User: The target is a PaaI family thioesterase from Betaproteobacteria.

Target sequence: MSARPSPAPARWRSTVPLYIHLGFQLDALDDGRSQVRLKFQPHLGNSRGEVHGGSVAAIVDAAMSQAVRSLVDKALGVATMTMNLTYLAPARGEIVCKGTVIKRGRSVMFAEAEVFGEDGELACRASASYRILPKTVYDGKP

Starting nanobody binder, numbered sequentially along the chain: QVQLVESGGGLVQAEGSLRLSCLVSGDIENAVFIGWYRQAPGKQREFVARITSSGTTKYADSVRGRFTISKDNSKKTLYLQMGSLQPEDTAVYYCRLNFPRDYWGQGTQVTVSS

In silico complex, binder last:
């Protein structure tokens, strides 16, 4: 037995290949709140060496959708309906996104997010709505 | 549940100094920031200073150059070194942590006499 157990970190409510590919790290997920972190990577940046707006959009959706998933049965699906982002300042260095569910409807939930750069300044603010789907079953072939 | 306990307040003469401490029962390393706010009698609570997880600091214009914020992760303690204190610095000072939720301390009174 060569492997040693390590402390269990906060866990994603579902496995998402995009989050693994981008290198998102989950700092916290509980009771409709999330915090997701992304270290700076040049291939996720823009031509000025800042975090690309598309990369910001990805972490924003991850944080809000996972916050929503924390409040729903794991068997149900969560799908983004709308997402609105306001880019307030350049996102430099490691970014942290905090997601919060602000309204819980039966079939639709609403969330907000804030993205902070390494200087702790607010780089982006977002809001979104999510549809709660009936049981989702996929025939999982690539 | 995270708790924040401020200490170090008191009465001090104008131009004097005080050092505030905030002991945190939870994780401060993952917070976007941890900081100090203050509320003078009859006024709204206002920002004083904050420090991010990476160590970047920000100060309100009214305290820049006079106050220094710092933290000690191993002691889970946030500090505010206040110098060149003036009567307008009189307030209850609150510690705030935004991880995983917003938490506030009970406050510590700072009174600056002329």
């Amino acid at each position: 037995m060569s492997a040693r157990p390590s402390p269990a970190p906060a866990r994603w409510r579902s496995t998402v290949p995009l989050y693994i590919h981008l290198g998102f790290q989950l700092d916290a997920l509980d009771d409709g709140r999330s915090q997701v972190r992304l270290k700076f990577q040049p291939h996720l940046g823009n031509s000025r060496g800042e975090v690309h707006g598309g990369s910001v959009a990805a972490i924003v959706d991850a944080a809000m959708s996972q916050a929503v998933r924390s409040l729903v049965d794991k068997a149900l699906g969560v799908a983004t309906m709308t997402m609105n982002l306001t880019y307030l300042a350049p996102a430099r260095g490691e970014i942290v996104c905090k997601g919060t569910v602000i309204k819980r409807g039966r079939s639709v939930m609403f969330a907000e997010a804030e993205v902070f750069g390494e200087d702790g300044e607010l780089a982006c603010r977002a809001s979104a709505s999510y549809r709660i789907l009936p049981k989702t079953v996929y025939d999982g072939k690539p | 549940q995270v708790q924040l306990v401020e200490s170090g307040g008191g009465l001090v003469q104008a131009e004097g100094s005080l050092r505030l401490s905030c002991l945190v029962s939870g994780d401060i390393e993952n917070a976007v920031f941890i900081g100090w706010y203050r509320q003078a009698p009859g006024k709204q609570r206002e920002f004083v200073a904050r420090i991010t997880s990476s160590g970047t600091t920000k100060y309100a214009d009214s305290v820049r150059g006079r106050f220094t914020i710092s933290k000690d992760n191993s002691k889970k303690t946030l500090y505010l070194q206040m110098g060149s204190l003036q009567p307008e610095d009189t307030a209850v000072y609150y510690c705030r942590l935004n991880f995983p939720r917003d938490y506030w301390g009970q406050g510590t009174q700072v009174t600056v006499s002329s």

Every structure and effect here comes from a computed assessment of the interface, not from measurement.

The first round is Arg50→Ser in the binder's CDR2. The arginine rests against target Gly120 and forms a salt bridge with Glu121. What happens?

Reply: Predicted binding is weaker, and the variant has no reliable docked position. Serine is short and uncharged, so it probably cannot replace the arginine's reach to that acidic loop. The starting design stays.

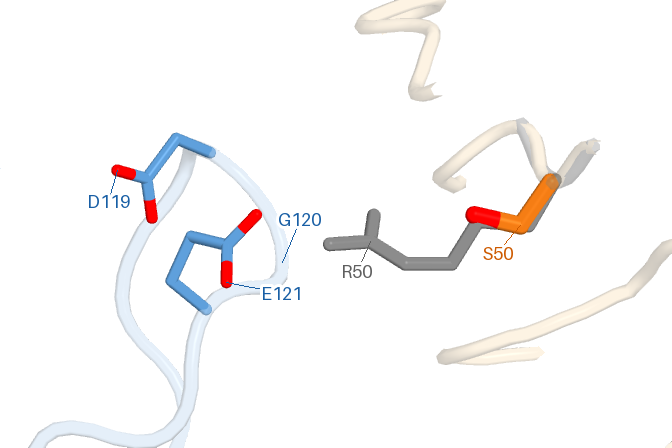
Arg50→Ser overlaid on the earlier pose near target Asp119, Gly120 and Glu121, with the old side chain gray, the new one orange and target residues blue. Throughout, dashed lines are the polar contacts of just the one model drawn; some don't hold up in repeat predictions, and the text doesn't count them.

User: What about Val32→Tyr in CDR1? The valine sits against target strand residues Val96, Lys98 and Phe116.

Reply: This is predicted to weaken binding, again leaving the pose uncertain. A compact valine suits this largely nonpolar patch, whereas tyrosine may be too big. Val32 is kept.

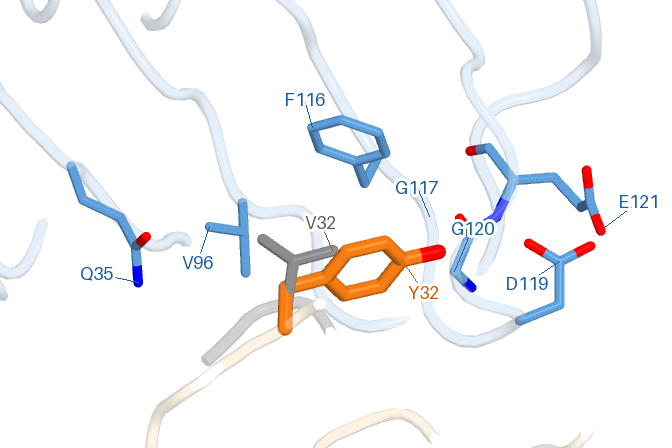
Val32→Tyr overlaid on the earlier pose, near target Gln35, Val96 and Phe116.

User: Binder Asn30, also in CDR1, makes backbone hydrogen bonds with target Gln35 and Arg37. How does Asn30→Tyr fare?

Reply: It comes out ahead in the prediction and becomes the best design so far. Tyr30 keeps those bonds and adds contact with target Asp27, though binder Lys58 stops packing against target Glu121. A ring of this size plausibly covers the strand surface better than asparagine.

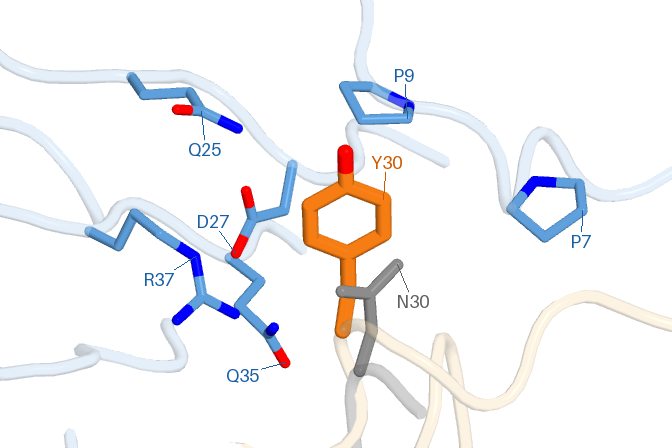
Asn30→Tyr beside target Asp27, Gln35 and Arg37.

User: Next is Arg50→Met + Arg101→His. Arg50 now engages target Asp119, Gly120 and Glu121, while Arg101 in CDR3 lies against the like-charged target Arg33.

Reply: Predicted binding is far weaker, so both arginines stay. Met50 only grazes Asp119 and Gly120, and His101 still touches Arg33. Losing the salt bridge to Glu121 is a likely cause, consistent with the serine result, but the two substitutions cannot be separated.

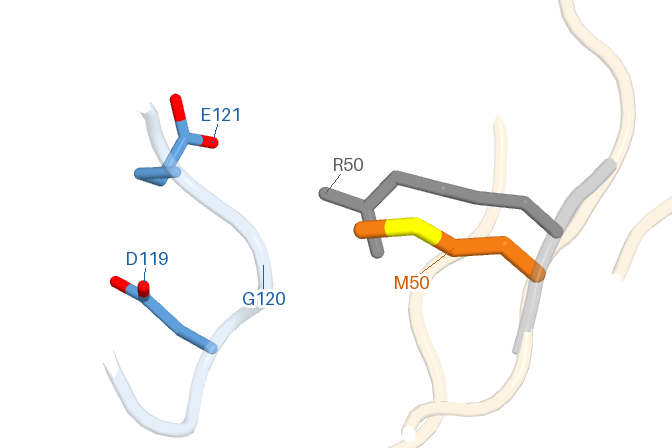
Arg50→Met beside target Asp119, Gly120 and Glu121.

User: Binder Ser53 in CDR2 just brushes target Arg37. What does Ser53→Lys do?

Reply: The substitution is computed to be unfavorable and is dropped. Lysine puts a positive charge near Arg37, and binder Thr56 loses its contact with target Asp119. Charge repulsion could contribute, as could the longer side chain.

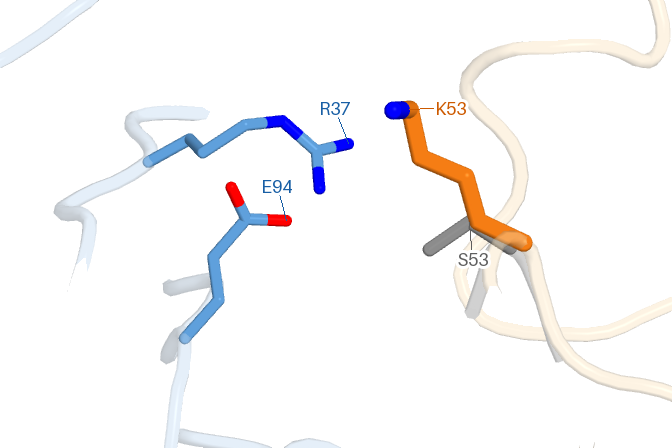
Ser53→Lys with target Arg37 and Glu94.

User: And Tyr30→Phe? The tyrosine touches target Asp27 and has backbone hydrogen bonds with Gln35 and Arg37.

Reply: It is predicted to be neutral, and Tyr30 remains. Phe30 holds the backbone bonds but loses Asp27, and binder Arg50 no longer packs against target Gly120. Neither the hydroxyl nor the Asp27 contact seems essential, suggesting that the ring itself matters more.

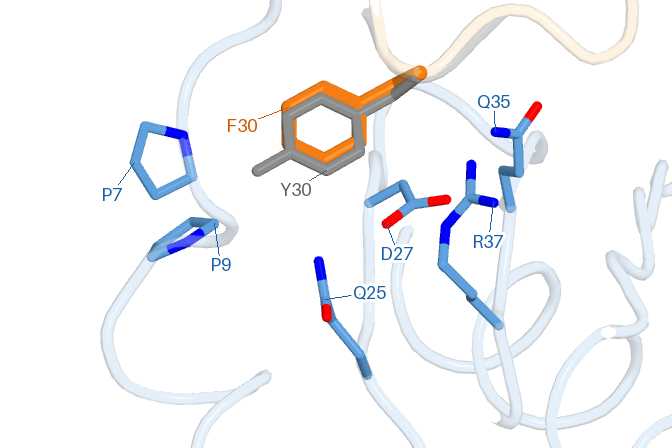
Tyr30→Phe near target Asp27, Gln35 and Arg37.

User: Consider Tyr30→Trp + Thr56→Lys. Tyr30 has those same contacts, and Thr56 in CDR2 leans on target Asp119.

Reply: The pair comes out behind in the prediction and is not kept. Trp30 retains the backbone bonds and lies against target Pro9, Asp27 and Arg37. Lys56 touches target Glu118 without a salt bridge, and binder Ser53 gains a hydrogen bond to target Arg37. These added contacts do not explain the decline, and either substitution could be responsible.

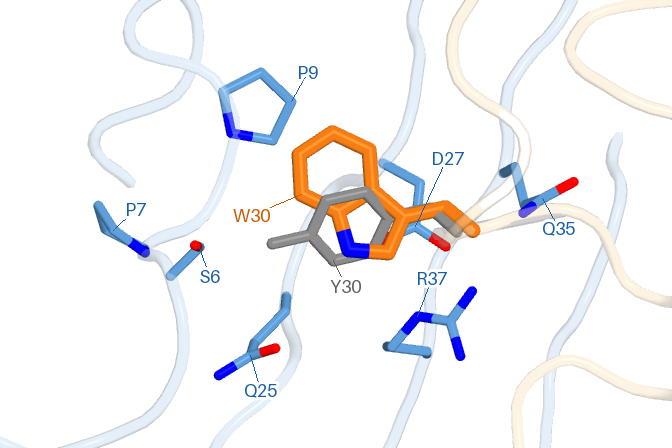
Tyr30→Trp among target Pro9, Asp27, Gln35 and Arg37.

User: In CDR3, binder Asn98 has a backbone hydrogen bond with target Lys98. What comes of Asn98→Glu?

Reply: It is predicted to be deleterious, so asparagine stays. Glu98 keeps the backbone bond but forms no salt bridge with the lysine. Binder Val32 gains contact with target Lys98, and binder Phe33 with target Phe116 and Gly120. The contacts give no clear reason, though an unpaired charge may carry a cost.

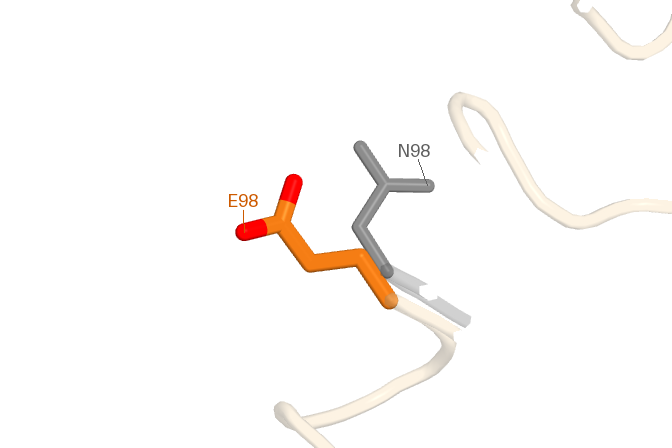
Asn98→Glu, with no target residue near enough to draw.

User: What about Ser53→Glu + Asn98→Gln? The serine lightly touches target Arg37, and the asparagine has its backbone bond with target Lys98.

Reply: Together they are predicted to weaken binding greatly, and both are discarded. No dependable pose emerges, so there is no evidence that Glu53 pairs with Arg37. Both positions may prefer short side chains, which would fit the earlier single substitutions, but this round cannot assign blame.

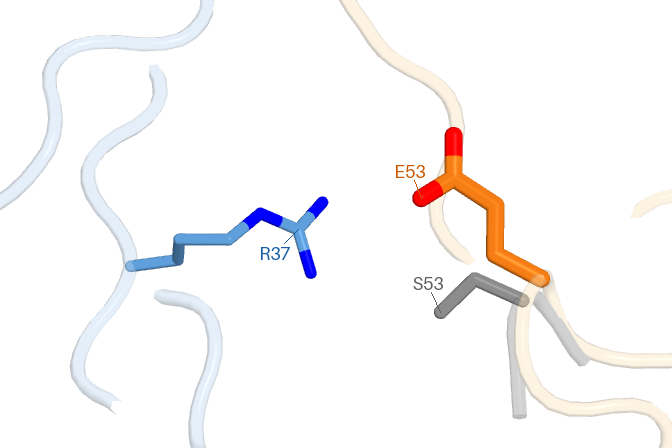
Ser53→Glu overlaid on the earlier pose, next to target Arg37.

User: Binder Tyr103 in CDR3 has no consistent contact with the target. Does Tyr103→Trp change anything?

Reply: Predicted binding is about the same, and the tyrosine is retained. Trp103 finds no lasting contact either, probably because it lies outside the main interface. Binder Arg50 and Arg101 lose their packing against target Gly120 and Arg33, respectively, at no evident cost.

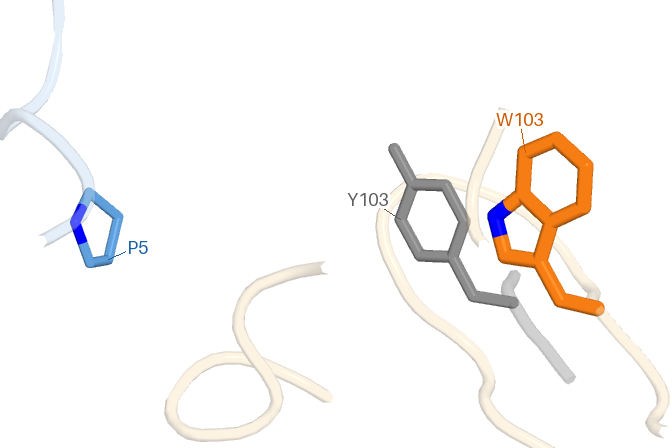
Tyr103→Trp with target Pro5.

User: Now Phe99→Trp, in CDR3. The phenylalanine lies across target Asp27, Ala28 and Gln35.

Reply: This comes out far behind in the prediction, with no trustworthy placement of the binder. Phenylalanine seems to fit closely against these strands, and tryptophan's larger double ring may not be accommodated. Phe99 stays.

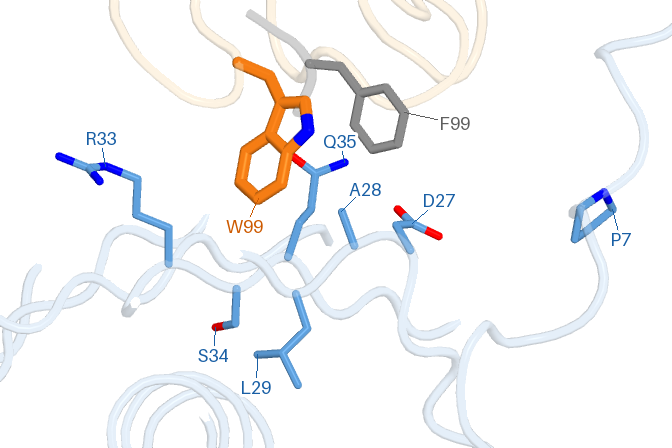
Phe99→Trp near target Asp27, Ala28 and Gln35.

User: How about Tyr103→Phe, where the tyrosine has no stable partner on the target?

Reply: The computed effect is neutral, leaving the best design so far unchanged. Phe103 makes no stable contact, and binder Arg101 moves away from target Arg33. All three aromatic residues behave alike here, as expected for a peripheral position.

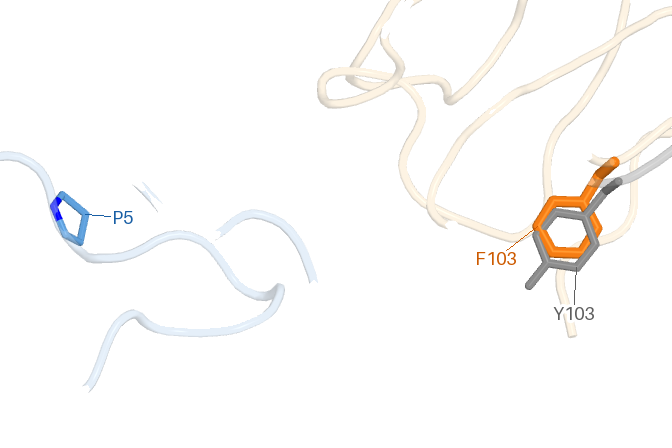
Tyr103→Phe with target Pro5.

User: Binder Pro100 in CDR3 only skims target Ala28 and Lys98. What does Pro100→Leu do?

Reply: It is predicted to strengthen binding and is carried forward. Leu100 nestles against target Ala28, Arg33 and Ser34 and makes a backbone hydrogen bond with Gln35. Unlike proline, leucine has a backbone NH to donate, and its side chain probably fills the space better. Binder Tyr30 and Val32 gain packing on target Arg37 and Lys98, respectively, and binder Asn98 trades its backbone bond with target Lys98 for a side-chain one.

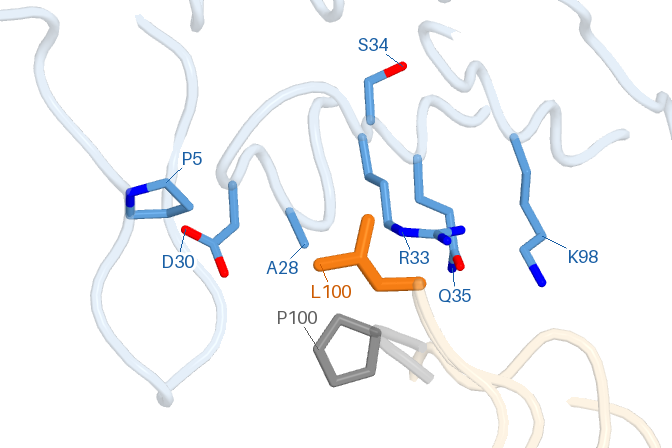
Pro100→Leu among target Ala28, Arg33, Ser34 and Gln35.

User: Next comes Ala31→Val + Thr56→Ile. Ala31 in CDR1 hardly reaches target Arg37. Thr56 now hydrogen-bonds to the backbone of target Glu118 and rests on Asp119.

Reply: The pair is computed to be favorable, giving a new best design so far. Val31 makes only glancing contact with target Gln35 and Arg37. Ile56 gives up the hydrogen bond but packs against both Glu118 and Asp119. Covering the nonpolar parts of those loop residues may help, although neither substitution can be credited alone.

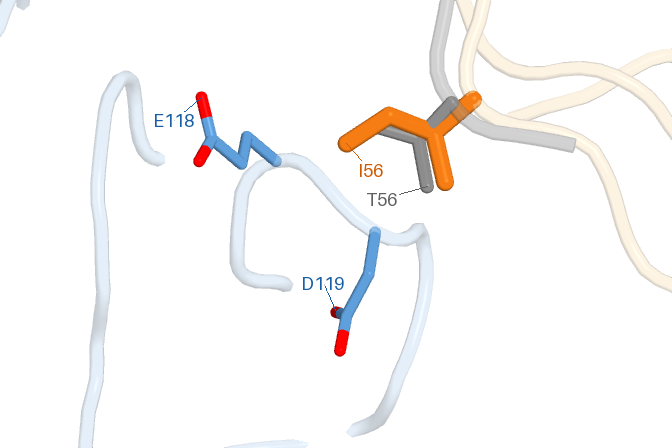
Thr56→Ile beside target Glu118 and Asp119.

User: With Val31 only grazing target Gln35 and Arg37, how does Val31→Tyr fare?

Reply: Predicted binding is much weaker, and valine stays. Tyr31 scarcely touches Arg37, while binder Val32 loses target Lys98, and binder Thr52 and Ser54 lose their hydrogen bonds to the backbone of target Glu118. The bulky ring may displace neighboring parts of CDR1 and CDR2.

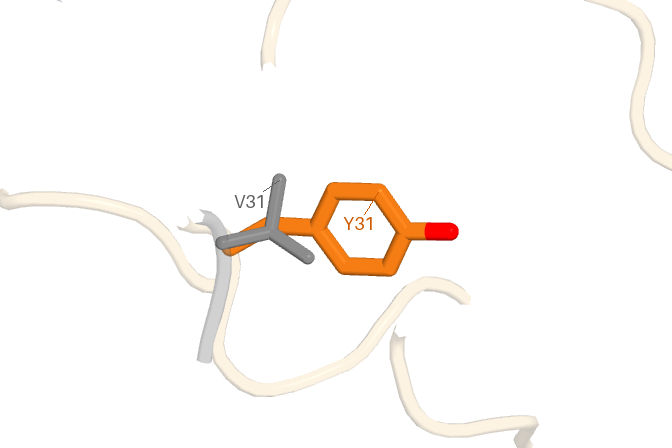
Val31→Tyr, with no target residue near enough to draw.

User: Binder Ser54 in CDR2 hydrogen-bonds to the backbone of target Glu118. What about Ser54→Asn?

Reply: The prediction shows essentially no change, so serine is kept. Asn54 bonds to target Glu94 instead, and one polar contact apparently substitutes for the other.

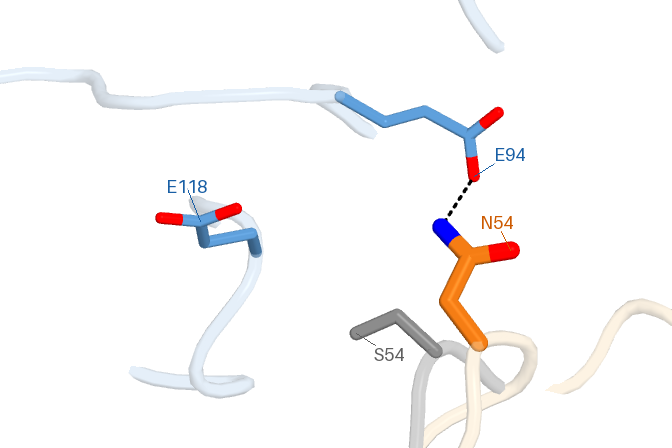
Ser54→Asn with target Glu94 and Glu118.

User: And Leu100→Phe? The leucine contacts target Ala28, Arg33 and Ser34, with a backbone hydrogen bond to Gln35.

Reply: It is predicted to be deleterious, so Leu100 remains. Phe100 keeps those contacts and also reaches target Leu29 and Asp30. However, binder Val32 loses target Lys98, binder Phe99 loses target Ala28, and binder Arg101 loses a salt bridge to target Asp30. The ring probably gains its extra contact by pushing its neighbors out of place.

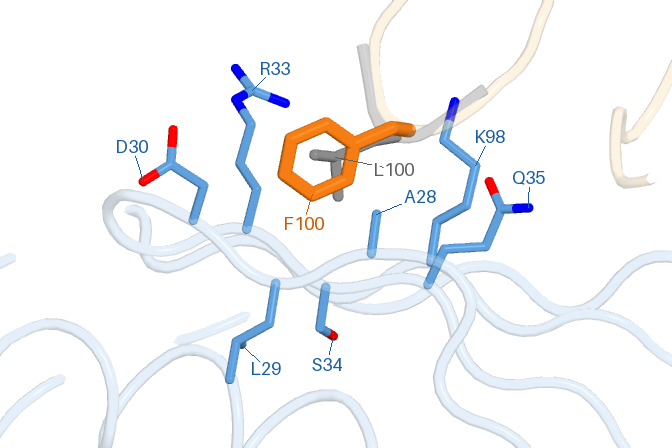
Leu100→Phe near target Ala28, Leu29, Asp30, Arg33 and Ser34.

User: Which design is best overall, and what does this target want from a binder?

Reply: The best carries Asn30→Tyr + Ala31→Val + Thr56→Ile + Pro100→Leu. Its predicted binding is far stronger than the starting design's, and its interface is modelled with confidence.

Final sequence: QVQLVESGGGLVQAEGSLRLSCLVSGDIEYVVFIGWYRQAPGKQREFVARITSSGITKYADSVRGRFTISKDNSKKTLYLQMGSLQPEDTAVYYCRLNFLRDYWGQGTQVTVSS

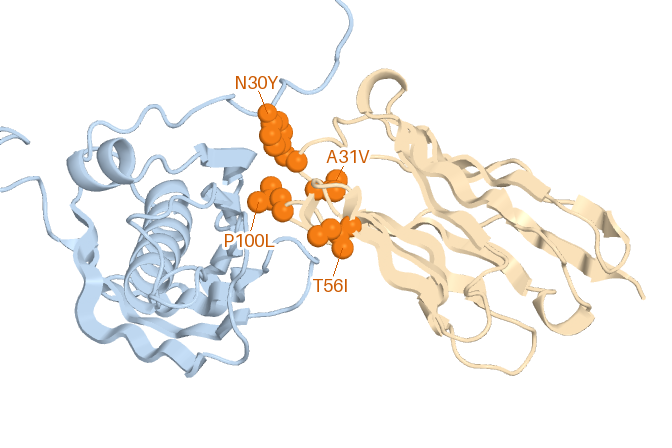
The final complex, with the target pale blue, the binder pale orange and side chains that differ from the start as orange spheres.

Along the target's strands, the predictions favor closely fitted side chains. Binder position 30 suits tyrosine or phenylalanine, with backbone bonds to target Gln35 and Arg37. Compact Val32 meets target Lys98 and Phe116, while the binder's Phe99 and Leu100 cover the area around target Ala28 and Gln35. Binder Asn98 bonds to target Lys98, and binder Arg101 pairs with target Asp30.

At the target's acidic loop, they favor binder Arg50, which joins binder Lys58 in pairing with target Glu121. Small polar residues at binder positions 52 to 54 supply hydrogen bonds, and Ile56, adopted together with Val31, adds nonpolar packing.

The predictions argue against removing Arg50, putting tyrosine at 31 or 32, enlarging Phe99 or Leu100, or placing long charged side chains at 53 or 98. Aromatic swaps at 103 offer little. Extra contacts alone do not ensure stronger predicted binding, especially when neighboring residues lose theirs.